Mutations in a minibinder against a Hymenobacter DUF4304 protein

The target is a DUF4304 domain-containing protein from Hymenobacter.

Target sequence: MDNSLNTKRDLVKLLDSLLAPHGFERRKDDWYRDNGACVSVIGLAKSLYGGQFSISLAFLLKDVEPGLLPFPAFHLCHFRKALQFVVPNPQELKVALDLESPMGSIQRIQLITQAVTEVAVPTILQFNSERGIAQQIATNEDFEPYCELSLKLALERGGYLTREDLKLDL

Starting binder sequence: LDHLTLRQLIIIGQGAGFDLEFEFNKPRKAINGTDDDDDDNPEDPALVAQFKKFVSRFLRDNPEAKKMFLKALKEYEASQ

The predicted pose of the binder on its target:
């Protein structure tokens, strides 16, 4: 008897099974973990078109917006980036997250499992302190555009990155 | 942006490194408490207008994203 992955409900159940062992707690379509100075978030959304879904990573720096704790709305997090822009094989993940694609359920489950447990979780958990955040921005220049202004100002105030590093002077 | 379709804006956004559908849907679904994702009709003129307004605000509020989007737009137009 094979496991099927055909509906949003199936995908939510799979994500819950993958994320719960890593300390994530689900609220609607978002998974939350307390992670040092941050709340780590992994979110799911459906495309306006067909059976396509996407997964995104986010975090909230607690000291910047403590009033949103413990389950900040995804769109209010200080950093948000789609998982497809983090994984080494974006098109493969995109097809796996298209539940109307012809991909078989076994392969689909394997690809999503790998992307979530081997890429999404390790990536978002590295954002556990202002220093950790700054280190990730410094080594991954493409992360800066996904940071909210309030986060950038906190990192500058803390001396972790310069205004130039954070692209604050436009 | 008025001359671009909703699907074209999504494609250009992806080329710039953004999931504009995700950024659009999360606040909209959180605020309204929408029950069913299947209710959305991307051909609905009200939804299209709402999406275009969102994209304009997203780009205005994030100058680096605007720079990346304009570059992706030029590349998209060159490929057509």
């Amino acid at each position: 008897m094979d496991n099927s992955l055909n509906t949003k409900r199936d995908l939510v159940k799979l994500l819950d099974s993958l994320l719960a062992p890593h300390g994530f707690e689900r609220r609607k379509d978002d998974w939350y973990r307390d992670n040092g100075a941050c709340v780590s978030v992994i979110g799911l959304a459906k495309s306006l078109y067909g059976g396509q879904f996407s997964i995104s990573l986010a975090f909230l720096l607690k000291d910047v917006e403590p009033g949103l704790l413990p389950f900040p709305a995804f769109h209010l997090c200080h950093f948000r980036k789609a998982l497809q822009f983090v994984v080494p094989n974006p098109q493969e993940l995109k097809v796996a997250l298209d539940l109307e694609s012809p991909m078989g359920s076994i392969q689909r489950i394997q690809l999503i499992t790998q992307a979530v447990t081997e890429v999404a979780v390790p990536t978002i958990l590295q954002f556990n302190s202002e220093r950790g955040i700054a280190q990730q921005i410094a080594t991954n220049e493409d992360f800066e555009p996904y940071c909210e202004l309030s986060l950038k100002l906190a990192l500058e105030r803390g001396g972790y990155l310069t205004r130039e590093d954070l692209k604050l002077d436009l | 942006l008025d001359h671009l379709t909703l699907r074209q804006l999504i494609i250009i956004g992806q080329g710039a490194g953004f999931d504009l559908e995700f950024e659009f849907n999360k606040p909209r679904k959180a605020i309204n408490g929408t029950d069913d994702d299947d209710d959305d009709n991307p051909e609905d003129p009200a939804l299209v207008a709402q999406f275009k307004k969102f994209v304009s605000r997203f780009l205005r509020d994030n100058p680096e994203a605007k720079k990346m989007f304009l570059k992706a737009l030029k590349e998209y137009e060159a490929s057509q």

The structures and binding effects described here may be plausible, but all are computed and none is measured.

The P42F variant is predicted to associate with the target far less readily than the starting design, which remains the current lead. Binder P42 lies in a loop and rests against target Y49. With phenylalanine there, no reliable bound arrangement emerges. Losing proline's rigidity or adding bulk may disturb the loop in this setting.

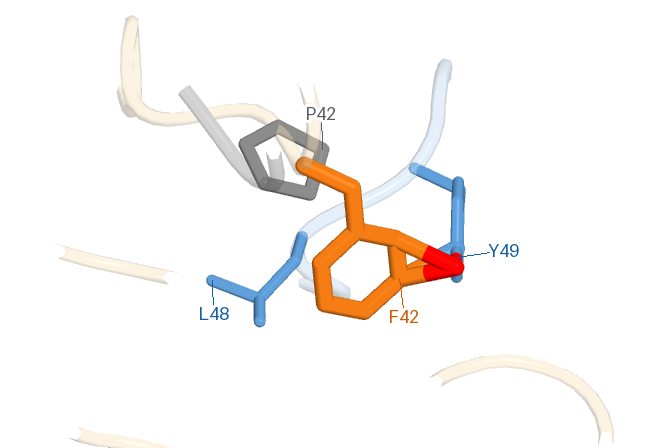
P42F near target L48 and Y49, with the old side chain in gray, the new one in orange and target residues in blue. The close-ups each come from a single predicted structure, whose polar contacts are dashed; the text counts only contacts that most of the models share.

When K26N+E64Y is introduced, the modelled complex is much weaker, and the lead is unchanged. K26, in binder helix 2, forms a salt bridge with target D30, hydrogen-bonds to the target L44 backbone and lies against target F74. E64, in binder helix 4, touches target P145 near the like-charged E144. The variant cannot be placed with confidence. Asparagine lacks lysine's reach and charge, but the tyrosine could also be responsible.

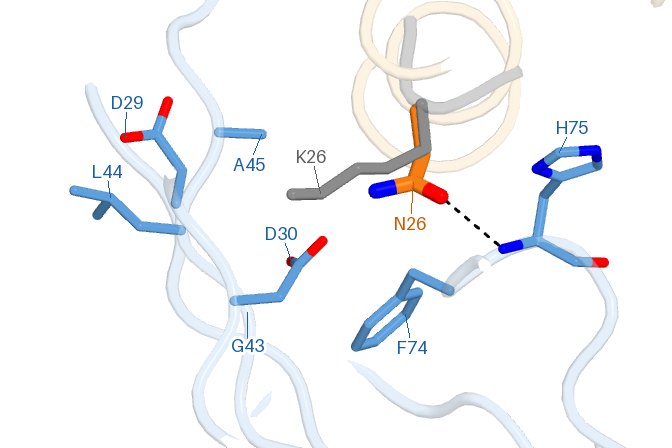
K26N with target D29, D30, L44, F74 and their neighbors.

For the E23L+E64D variant, the predicted affinity declines sharply, so both mutations are dropped. At position 23 in binder helix 2, a salt bridge to target R80 gives way to simple packing. Binder D64 gains a salt bridge to target K167, but leaves P145 and stays near the negative E144. Elsewhere, binder L47 meets target L48 and binder F22 loses target I55. The decline cannot be assigned to either mutation alone.

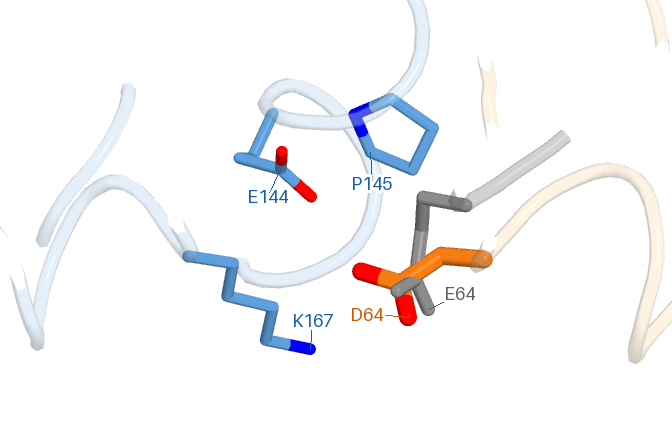
E64D with target E144, P145 and K167.

In short, E21D is expected to give better binding, and it becomes the current lead. The shorter acid in binder helix 2 keeps the hydrogen bonds to target S47 and the L48 backbone, and still rests against both residues. Binder F24 and N25 now also reach target L48. Aspartate may draw the helix closer to this target loop while preserving the polar contacts.

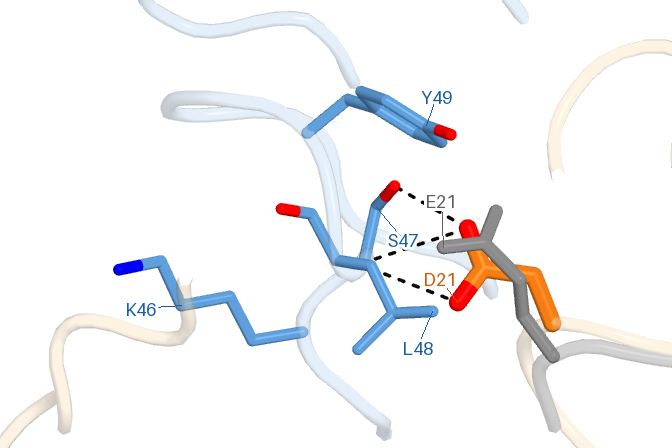
E21D beside the target loop residues S47, L48 and Y49.

The G17D+F51K variant is computed to associate far less readily than the current lead and is discarded. In the lead, the backbone of binder loop residue G17 hydrogen-bonds to target Y146, and F51 in binder helix 3 touches target L48. No dependable complex is found for the variant. Aspartate may crowd a turn suited to glycine, and lysine is a poor partner for leucine, but the effects are not separated.

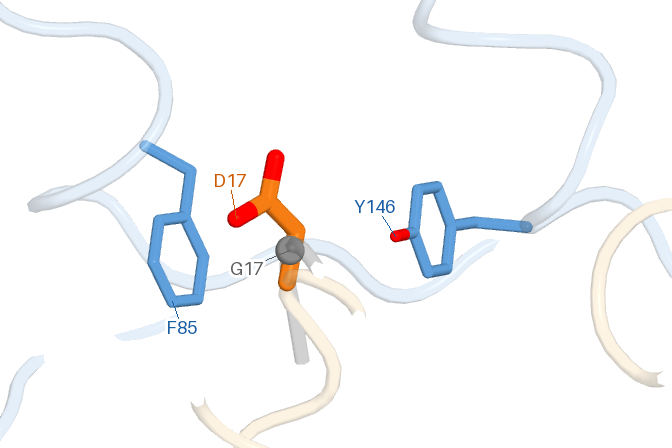
G17D with target F85 and Y146.

When P42F is introduced into the lead carrying E21D, the predicted complex is much weaker, and the lead stands. Binder P42 again starts against target Y49, and its replacement again leaves the binding mode uncertain. The shorter acid at position 21 evidently does not make the phenylalanine acceptable.

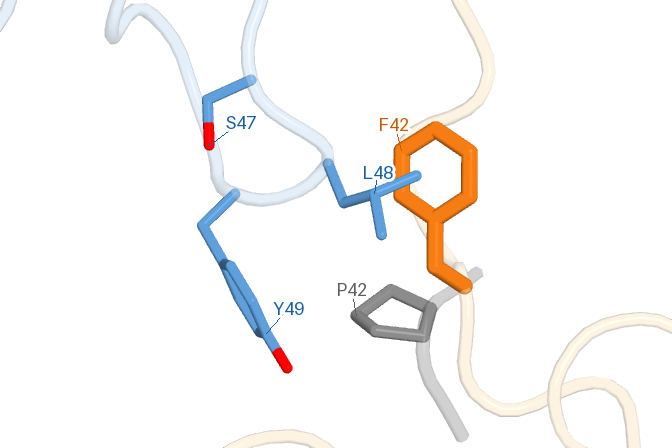
P42F with target S47, L48 and Y49, the variant laid onto the earlier design's pose.

For the F24Y+P42F variant, the predicted affinity improves, and both mutations enter the lead. Previously, F24 in binder helix 2 lay against target L48, and P42 against Y49. Both new rings only graze L48. The gains appear elsewhere: binder Q14 hydrogen-bonds to target Q84, binder D19 meets target A82, and binder N41 hydrogen-bonds to the target K46 backbone. Binder L6 and D40 lose target Y49 and L48, respectively, while binder E64 moves away from target E144. These changes suggest that the binder settles slightly differently. Because P42F alone fares badly in the same lead, its effect appears to depend on Y24, although F24Y is not tested alone.

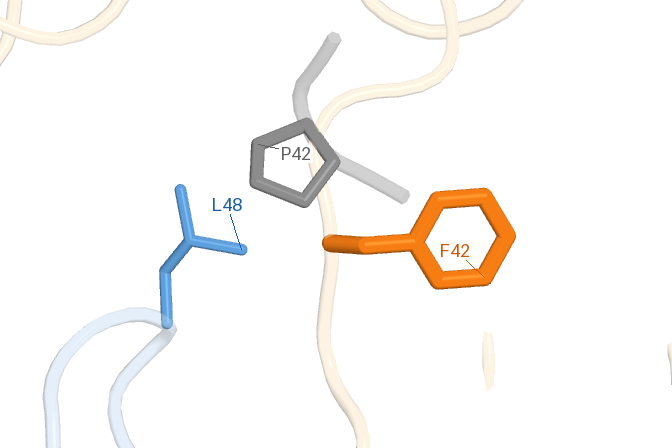
P42F beside target L48, with the old binder laid onto the new pose.

The expected result of F22A is far worse binding, so phenylalanine is retained. F22 projects from binder helix 2 onto target strand residues G43, L44, A45, S54, I55 and S56, and also reaches F74. The alanine variant has no convincing bound position. A methyl group cannot cover this surface, which suggests that the ring is a central anchor.

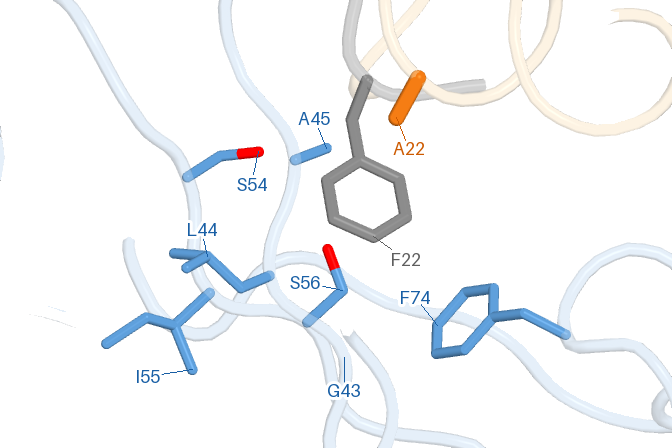
F22A with target G43 to A45, S54 to S56 and F74.

The D19G variant is predicted to associate far less readily than the current lead and is set aside. Binder loop residue D19 hydrogen-bonds to target S54 and Q84 and sits against A82. With glycine, the complex is poorly defined. Removing the carboxylate and loosening the backbone just before helix 2 could both contribute.

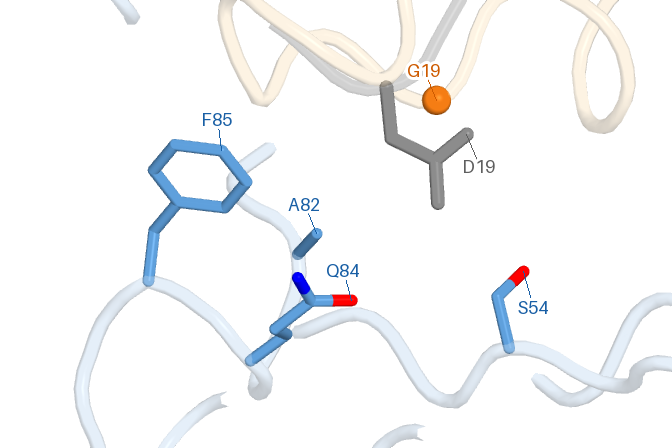
D19G with target S54, A82, Q84 and F85.

When P27F is introduced, the modelled complex is tighter, and this variant becomes the lead. Position 27 in binder helix 2 contacts target H75 both before and after. Phenylalanine offers the histidine a broader, aromatic face, and removing proline may also ease the helix. Binder N25, D35 and D37 gain packing against target A45, K28 and K8, respectively. The hydrogen bond from binder N41 to target K46 disappears, as does an unfavorable approach of binder R57 to target R80. The benefit may therefore be spread across the interface.

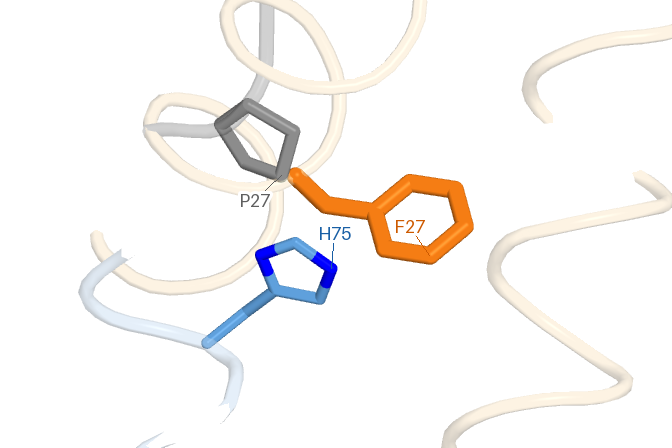
P27F beside target H75.

For the M68F variant, the predicted affinity holds about steady, and the lead keeps methionine. Either side chain in binder helix 4 rests on target P145, while binder P63 loses target L170 in the variant. The ring finds no additional partner, so either hydrophobic residue seems adequate.

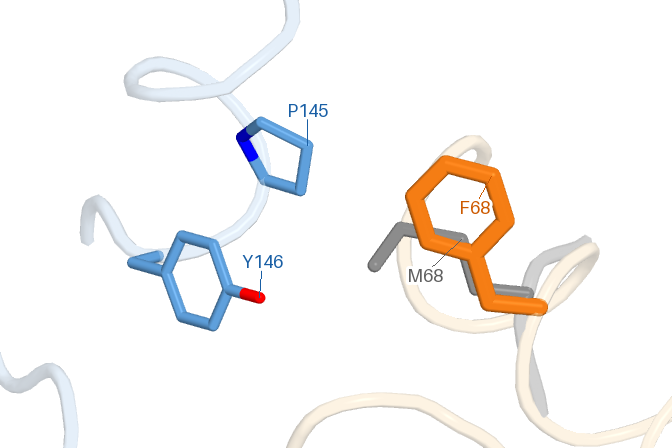
M68F with target P145 and Y146.

In brief, D35Q is expected to leave binding much the same, and it is not carried forward. This binder loop position touches target K28 as either aspartate or glutamine, and binder P63 again loses target L170. The aspartate forms no salt bridge with K28, which may explain why its charge is dispensable.

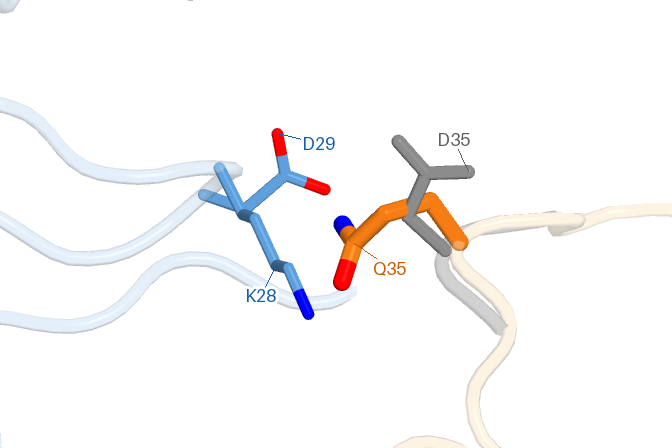
D35Q with target K28 and D29.

The E23D variant is computed to associate about as readily as the current lead, which stays in place. Binder E23 forms a salt bridge with target R80, whereas the shorter aspartate has no lasting target contact. The bridge thus appears to contribute little here, and its loss is a doubtful explanation for the earlier E23L+E64D result.

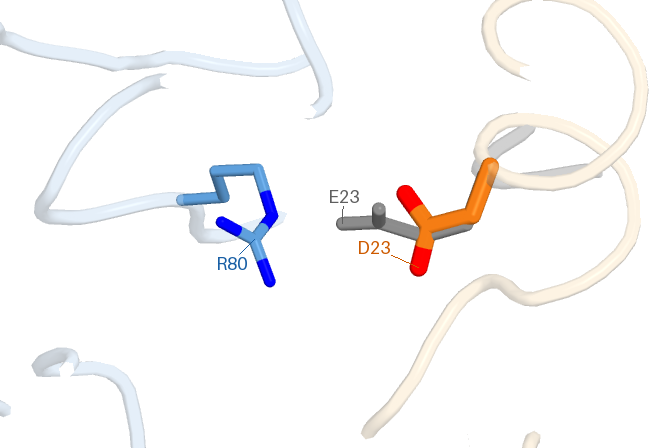
E23D near target R80.

When F18W is introduced, the predicted complex is essentially no different in strength, and phenylalanine remains. Binder loop residue F18 lies against target Y146, while tryptophan gives up that contact and only brushes target F85. Binder E23 gains packing on target R80 and binder F58 on target C147, but binder P63 loses target L170. These gains and losses may roughly cancel.

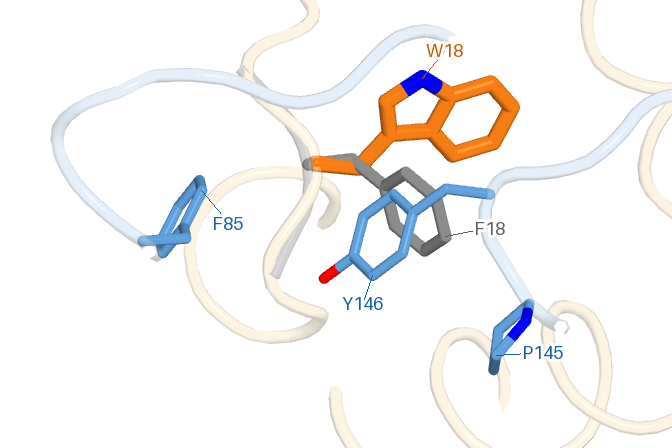
F18W with target F85, P145 and Y146.

For the D21N+E64L variant, the modelled affinity stays about level, and neither mutation is adopted. Binder N21 preserves the hydrogen bonds to target S47 and the L48 backbone and adds packing on L48. Binder L64 keeps target P145 and also reaches E141. Unless the effects offset each other, neither position needs a negative charge.

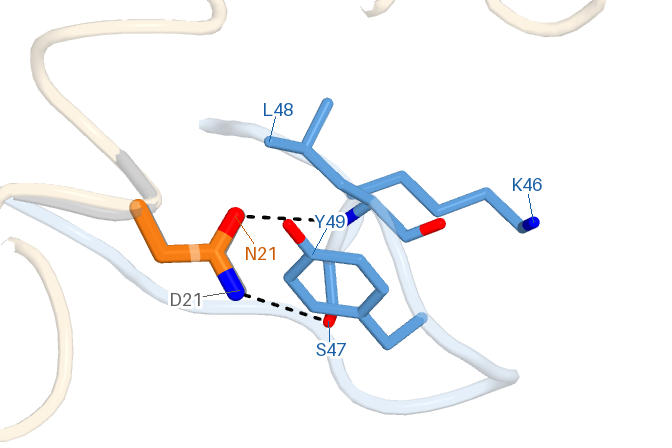
D21N beside target K46, S47, L48 and Y49.

The best design overall carries E21D+F24Y+P42F+P27F. It is predicted to bind far better than the starting design, with a confidently modelled interface.

Final binder sequence: LDHLTLRQLIIIGQGAGFDLDFEYNKFRKAINGTDDDDDDNFEDPALVAQFKKFVSRFLRDNPEAKKMFLKALKEYEASQ

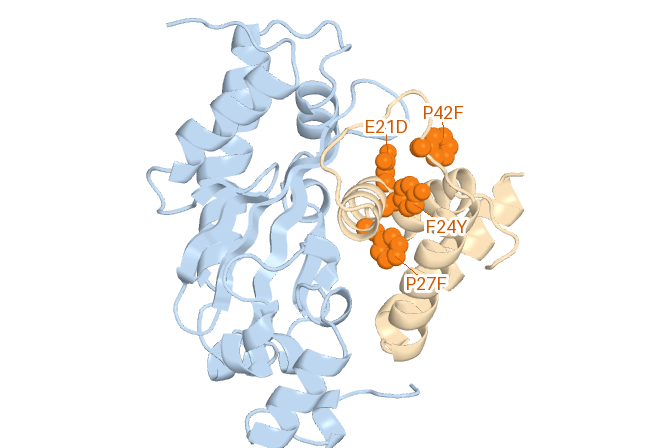
The final complex, with the target in pale blue, the binder in pale orange and side chains that differ from the start as orange spheres.

The predictions favor an interface built around binder helix 2 and the loop before it. The clearest requirements are a large hydrophobic ring at position 22, covering the target strands beside F74, and a hydrogen-bonding side chain such as aspartate at 19, facing target S54 and Q84. A short polar residue suits position 21 at target S47, and phenylalanine suits 27 at target H75. Binder Y24 and F42 are favored together. In the final model both lie against target L48, and F42 also meets Y49. Binder K26 at target D30, G17 at target Y146 and F51 are prudent to keep, although each is changed only in a pair.

The models tolerate tryptophan at binder position 18, aspartate at 23, glutamine at 35 and phenylalanine at 68, without gain. They argue against stripping the side chain from 19 or 22, against P42F without F24Y, and against the combinations K26N+E64Y, E23L+E64D and G17D+F51K.